# Side-chain changes in a minibinder for a ribbon-helix-helix protein

The surface covered by the binder was a mostly helical face of a ribbon-helix-helix domain-containing protein from a Rhodospirillaceae bacterium. Nonpolar side chains lay at its centre, with aspartates and glutamates around the rim.

Target sequence, possibly one domain of the protein: MTTLVNRNVVVDGRRTSMRLEPEMWEALEEVCRREDITVSEFCSIVDGIRGDGGLTAATRVCLLLYFRDVAQEKPRRTPRSATKILPAPASEMV

Starting binder, 88 residues: EDEEEILEELERLARREPRGRRRRVRFFIKIFRMLLKEAKYGDPRRTRRGVKALKRIIERAAERYGGISDEIIELLEELADKLLEEAQ

Predicted complex (target, then binder):
Amino acid sequence: MTTLVNRNVVVDGRRTSMRLEPEMWEALEEVCRREDITVSEFCSIVDGIRGDGGLTAATRVCLLLYFRDVAQEKPRRTPRSATKILPAPASEMV
Amino acid sequence: EDEEEILEELERLARREPRGRRRRVRFFIKIFRMLLKEAKYGDPRRTRRGVKALKRIIERAAERYGGISDEIIELLEELADKLLEEAQ
Repeated sequence: MTTLVNRNVVVDGRRTSMRLEPEMWEALEEVCRREDITVSEFCSIVDGIRGDGGLTAATRVCLLLYFRDVAQEKPRRTPRSATKILPAPASEMV
Repeated sequence: EDEEEILEELERLARREPRGRRRRVRFFIKIFRMLLKEAKYGDPRRTRRGVKALKRIIERAAERYGGISDEIIELLEELADKLLEEAQ
């Protein structure tokens, strides 16, 4: 069971709450750092694309799509066990 | 005029960008593709808010040195304007 962290975010001038795993909050903040945007701006974009789904679920999907895109940009000439392993410190590639 | 044509041109231009800028442009393209779907089949009011938020981010990116090229920015802004019209 993953402990969810509840935080309020501002979406287009409205305060709303999201509950995400700590790792997902870290991923969201990393995307914001990489793209030089605020959490509020990212969540406002996600709010525009979530359709009938919830903001939290759509946020997880957008984070997944973002980092899949990052992974696809890695050069193929160094396939050093390009495994999908979570960050285990014992991996000699990590 | 055709949103899909603009998206295809953006993908072409993105492939010519350095790796960091290419990732940023591809991020915008993915978001616009999802917003286009929502503009056609979803809630137009929510879609408009998402497009407006994205426009602000694009404008900020246009102001930065080493940022996205003017040609890409112009296409992104054209696409945003078309989506706002469609989401009415």

The binder's second and third helices lay across the target's Ile37, Ile45, Ile49, Leu65 and Tyr66, while binder arginines reached the acidic rim. All structures and binding outcomes here were computed predictions, with no experimental measurements behind them. Each design was made from, and compared with, the best one up to that point, called the parent.

## Design 1: Lys30Met

Lys30, on the binder's second helix, lay against target Asp69 and formed a salt bridge with it. With methionine introduced, the predicted verdict for binding was a large improvement, and this design became the parent.

Met30 rested on target Leu65 and Tyr66. Binder Met34 also reached target Cys62, while binder Arg23 lost its hydrogen bond to target Tyr66. Covering nonpolar surface with a flexible, uncharged side chain was probably worth more than the salt bridge, since water competes for such charges.

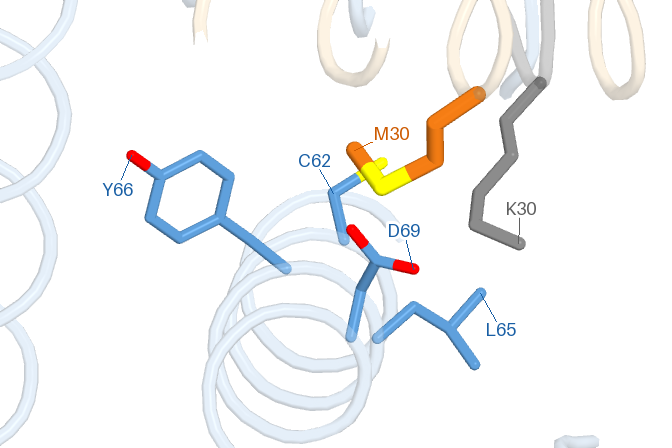
Lys30Met beside target Cys62, Leu65, Tyr66 and Asp69, with the old side chain in gray, the new one in orange and target residues in blue. Only one of the repeated predictions is pictured each time, with dashes for its possible hydrogen bonds; the text follows the consensus of the predictions, so the two can differ.

## Design 2: Ala53Met/Arg60Met

Both positions were on the binder's third helix. Ala53 touched target Ser44, and Arg60 made a salt bridge with target Glu41 and a hydrogen bond to the backbone of target Asp36. The double change was predicted to give a far poorer binder than the parent and was dropped.

The complex could not be modelled reliably, so there were no new contacts to interpret. Methionine cannot reproduce the polar bonds of Arg60, which offered a plausible explanation, but this design did not separate the two changes.

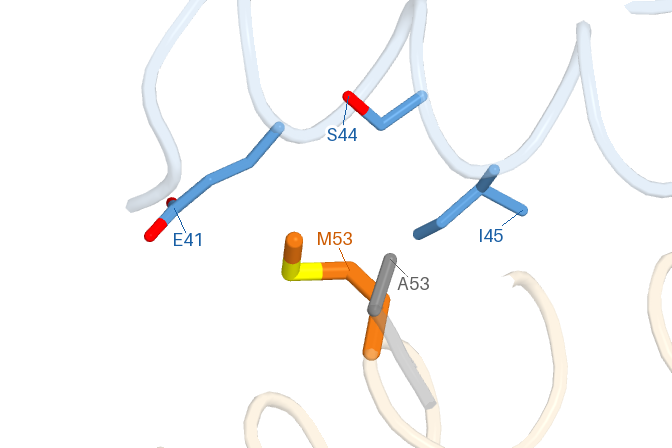
Ala53Met with target Glu41, Ser44 and Ile45.

## Design 3: Leu54Arg

Leu54, on the binder's third helix, sat against target Ile45 in the nonpolar centre. The arginine variant showed a large loss of predicted affinity and was discarded.

No dependable binding arrangement emerged. Arginine probably placed a long, charged side chain where it could neither stay hydrated nor find an acidic partner.

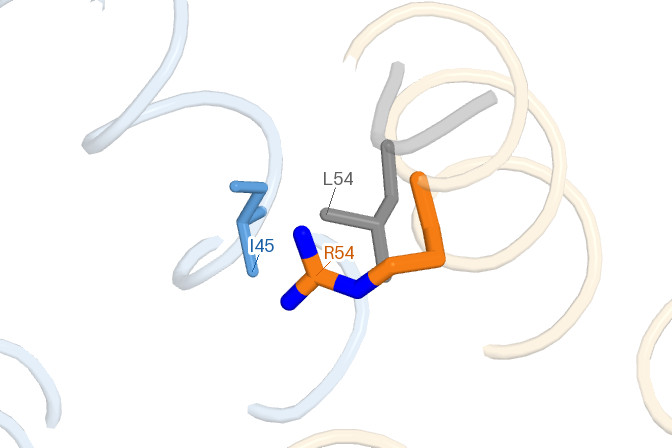
Leu54Arg with target Ile45.

## Design 4: Arg15Asp

Arg15, on the binder's first helix, touched target Arg76, bringing like charges together. With aspartate there, the design was expected to come out level with the parent, and Arg15 stayed.

Asp15 made no lasting contact with the target. The repulsion it removed had probably been too peripheral to matter.

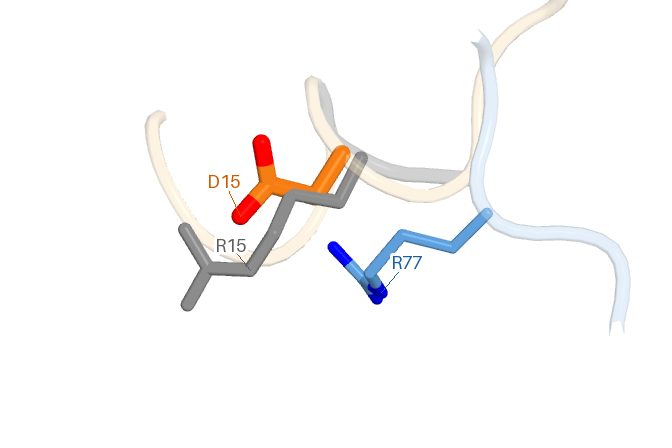
Arg15Asp near target Arg77, with the old binder superimposed on the new pose.

## Design 5: Ile31Leu

Ile31, on the binder's second helix, contacted target Ile45. The computed verdict on leucine was an improvement in binding, and the change was carried forward alongside Met30.

Leu31 still met target Ile45, and the new contacts appeared at its neighbours. Binder Phe27 reached target Val31 and Phe42, and binder Met34 touched target Leu65. Leucine branches farther from the backbone than isoleucine and suits helices better, so it may have let this stretch settle more closely onto the target.

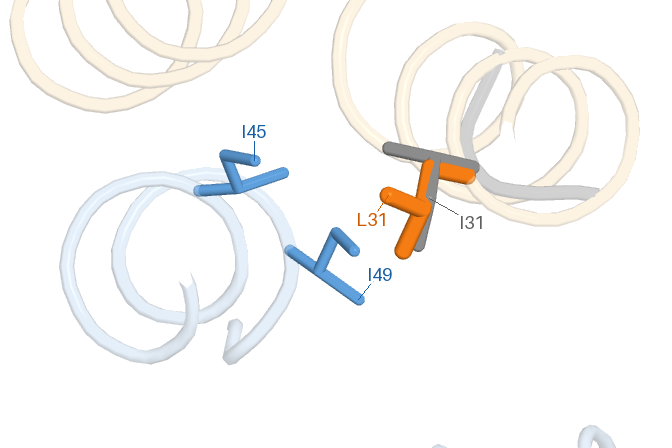
Ile31Leu with target Ile45 and Ile49.

## Design 6: Arg49Leu

Arg49, on the binder's third helix, lay against target Asp12 and formed a salt bridge with it, but was also close to target Arg14. Leucine gave a binder predicted to be on par with the parent and was not adopted.

Leu49 still touched target Asp12, and binder Arg26 gained contact with target Asp69. Losing an attraction and a repulsion together may have left little net effect.

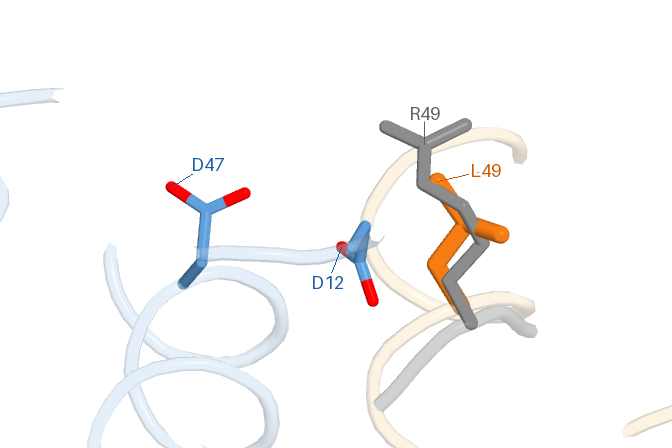
Arg49Leu with target Asp12 and Asp47.

## Design 7: Arg33Ser

Arg33 was on the binder's second helix but had no persistent partner on the target. The serine variant matched the parent in predicted affinity, and the parent was retained.

Ser33 did not engage the target either. Elsewhere, binder Arg24 gained contact with target Glu35 and binder Ala53 lost contact with target Ile45. Position 33 appeared to contribute little to the interface.

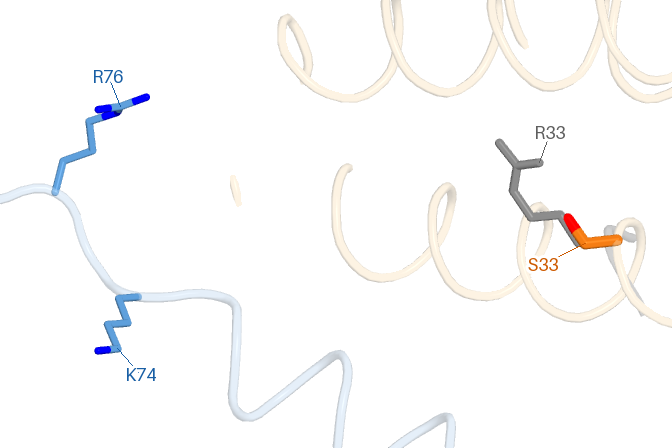
Arg33Ser with target Lys74 and Arg76.

## Design 8: Glu38Gln

Glu38, on the binder's second helix, leaned against target Ile49. With glutamine, the design came out level with the parent in the prediction and was set aside.

Gln38 kept that contact, and binder Arg24 gained one with target Glu35. Glutamine has nearly the shape of glutamate, which suggested that the contact did not depend on charge.

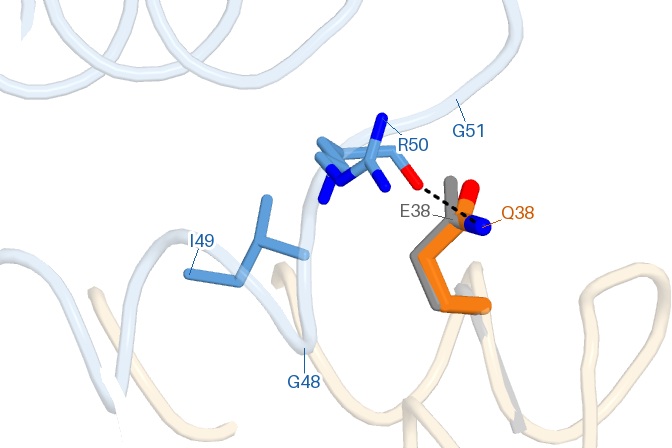
Glu38Gln with target Gly48, Ile49, Arg50 and Gly51.

## Design 9: Leu35Arg

Leu35, on the binder's second helix, covered target Gly48 and Ile49. Introducing arginine brought no appreciable change in predicted binding, so leucine remained.

Arg35 touched only target Ile49, and the surrounding contacts shifted. Binder Leu31 reached target Ile49, binder Glu38 moved from target Ile49 to Gly51, and binder Arg46 hydrogen-bonded to the backbone of target Asp47. Binder Phe27 lost target Val31, and binder Ala53 lost target Ser44. Unlike position 54, this site may have been open enough for arginine's hydrocarbon stem to pack while its charge stayed in water.

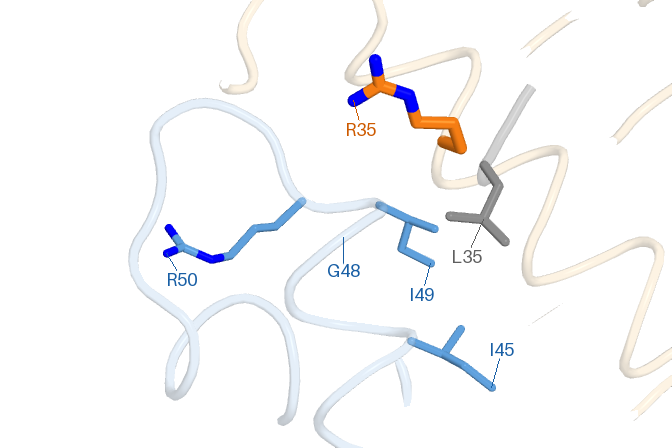
Leu35Arg with target Ile45, Gly48, Ile49 and Arg50.

## Design 10: Met34Gly/Ala53Met

Met34, on the binder's second helix, contacted target Ile49, Cys62 and Leu65. Ala53, on the third, touched target Ser44 and Ile45. Together the changes gave a binder predicted to be better than the parent, and both were carried forward.

Gly34 only grazed target Ile49, whereas Met53 spread across target Glu41, Ser44 and Ile45. Binder Thr47 gained a hydrogen bond to the backbone of target Gly48, binder Glu38 reached target Gly51, and binder Ile57 lost target Ile45. Removing bulk from one helix and adding it to the other may have reseated the binder, although neither change could be credited alone. The result showed that Met53 could be accommodated, which made the loss of Arg60 the likelier problem in design 2, though the parents differed.

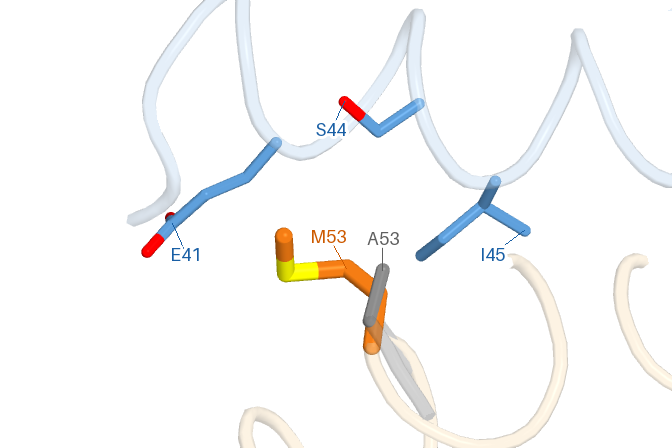
Ala53Met, from the Met34Gly/Ala53Met design, with target Glu41, Ser44 and Ile45.

## Design 11: Arg15Glu

In this parent, the binder's Arg15 had no regular contact with the target. The glutamate variant showed parity in predicted affinity and was not kept.

Glu15 also stayed clear of the target. As with aspartate, reversing the charge seemed to matter little so far from the central patch.

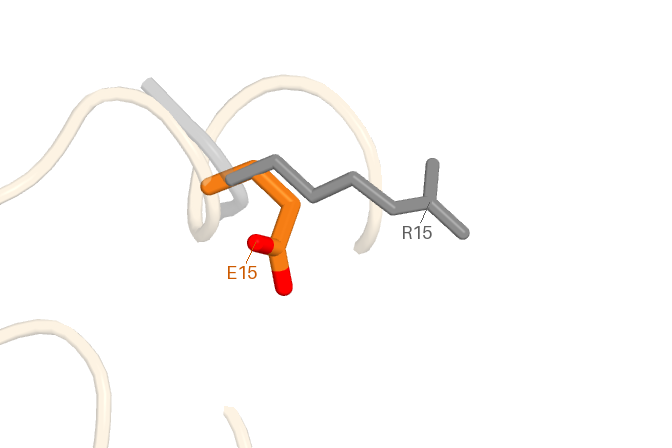
Arg15Glu, with no target residue close enough to draw.

## Design 12: Gly50Ala

Gly50, on the binder's third helix, made only glancing contact with target Ser44, Ile45 and Gly48. The alanine design was expected to bind about as well as the parent, and glycine stayed.

The added methyl group met target Ile45. However, binder Thr47 lost its hydrogen bond to the backbone of target Gly48, and binder Met53 lost target Ser44. A small gain in packing may have been offset by nudging the helix away.

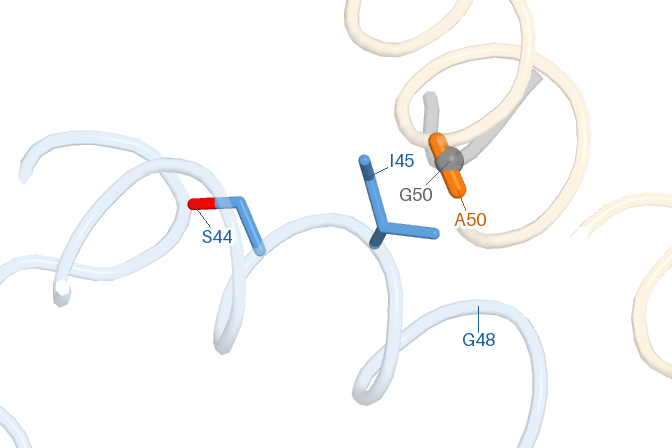
Gly50Ala with target Ser44, Ile45 and Gly48.

## Design 13: Phe27Ile

Phe27, on the binder's second helix, nestled among target Val31, Glu35, Ile37, Phe42 and Tyr66. With isoleucine, the predicted verdict for binding was a large impairment, and the change was rejected.

Ile27 retained only target Tyr66. Binder Arg23 and Arg24 lost their hydrogen bonds to the backbone of target Arg34. The salt bridge to target Glu73 passed from binder Arg22 to Arg23, and binder Ile57 regained target Ile45. The shorter, branched side chain probably could not fill the pocket occupied by the aromatic ring, which may also have unsettled the nearby arginines.

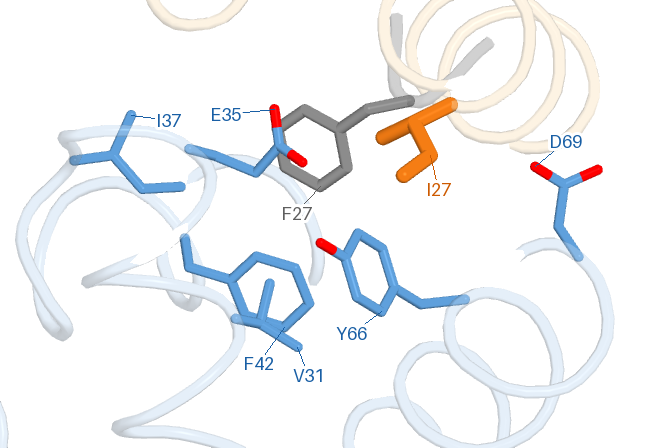
Phe27Ile with target Val31, Glu35, Ile37, Phe42, Tyr66 and Asp69.

## Design 14: Glu38Gln

The binder's Glu38 now touched target Gly51 as well as Ile49. Glutamine gave a binder predicted to be on par with this parent too, and was not adopted.

Gln38 contacted target Ile49 and Arg50, while binder Arg46 lost its hydrogen bond to the backbone of target Gly51. The charge at position 38 again appeared dispensable.

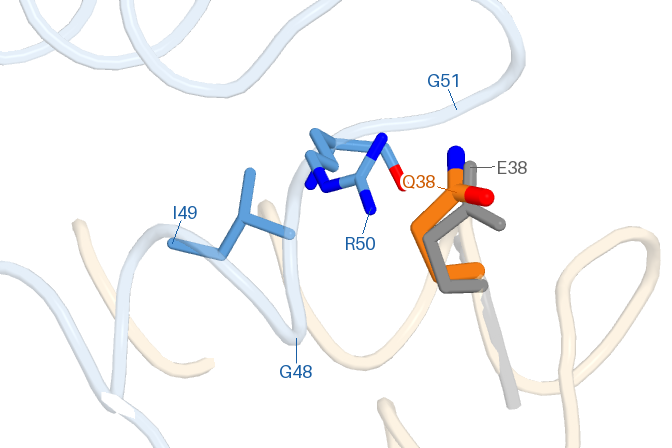
Glu38Gln with target Gly48, Ile49, Arg50 and Gly51, the old binder superimposed on the new pose.

## Design 15: Ala80Val

Ala80, on the binder's fourth helix, lay outside the interface. The valine variant left predicted affinity essentially unchanged, and alanine was retained.

Val80 made no consistent target contact, so its extra bulk presumably had no bearing on the interface.

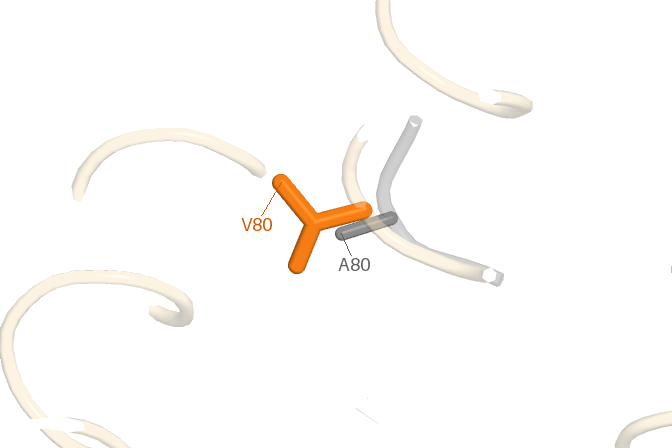
Ala80Val, with no target residue within drawing range.

## Design 16: Glu8Arg

Glu8, on the binder's first helix, had no stable contact with the target. With arginine, the design was computed to come out level with the parent and was not taken further.

Arg8 found no partner either. It was probably too distant to benefit from the target's acidic rim.

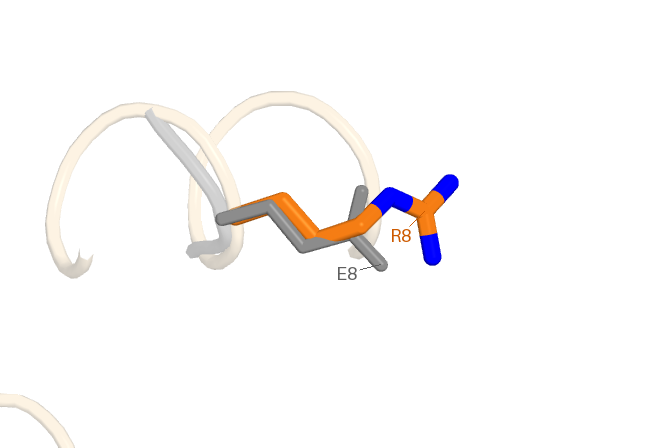
Glu8Arg, with no target residue near enough to show.

## Design 17: Ile57Val

Ile57, on the binder's third helix, rested against target Ile37 and Glu41. The predicted verdict on valine was no real change in binding, and isoleucine stayed.

Val57 preserved the same contacts, suggesting that the extra carbon of isoleucine added little here.

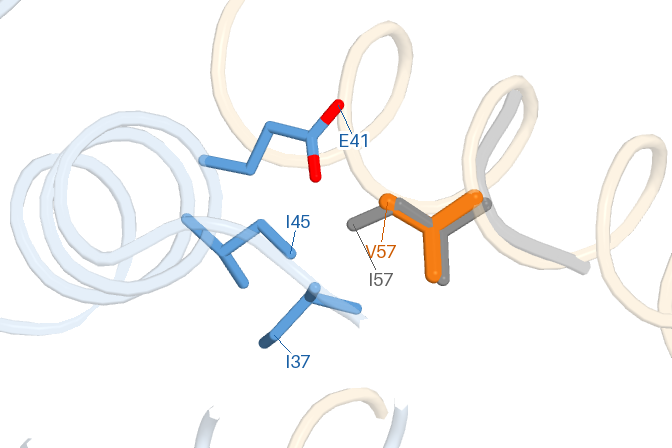
Ile57Val with target Ile37, Glu41 and Ile45.

## The final design

The best binder overall was design 10, carrying Lys30Met/Ile31Leu/Met34Gly/Ala53Met. It was predicted to bind far better than the starting design, and its interface was modelled with confidence.

Final binder sequence: EDEEEILEELERLARREPRGRRRRVRFFIMLFRGLLKEAKYGDPRRTRRGVKMLKRIIERAAERYGGISDEIIELLEELADKLLEEAQ

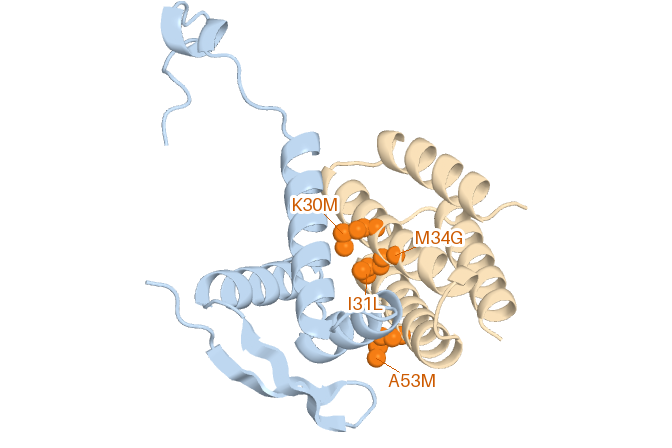
The final complex, with the target in pale blue, the binder in pale orange and side chains that differ from the start as orange spheres.

## What this target wants from a binder

The predictions favored a well-fitted nonpolar centre. On the binder's second helix, that meant an aromatic ring at 27 in the pocket around target Phe42, methionine at 30 over target Leu65 and Tyr66, and leucine at 31 against target Ile45. On the third helix, Leu54 also covered target Ile45, and either isoleucine or valine served at 57. Met53 was favored in combination with Gly34.

Around this centre, the favored design set positive side chains against the acidic rim. Binder Arg22 paired with target Glu73, Arg23 and Arg24 with target Glu35, Arg26 with target Asp69, Arg60 with target Glu41, and Arg64 with target Asp36. Most of these pairs were never changed directly, and the salt bridge from binder Arg49 was replaceable.

The predictions argued against trading the ring at binder position 27 for isoleucine, putting arginine at 54 and, less certainly, giving up Arg60. They were indifferent to the changes tried at the interface positions 35, 38, 49 and 50, and at the outlying positions 8, 15, 33 and 80.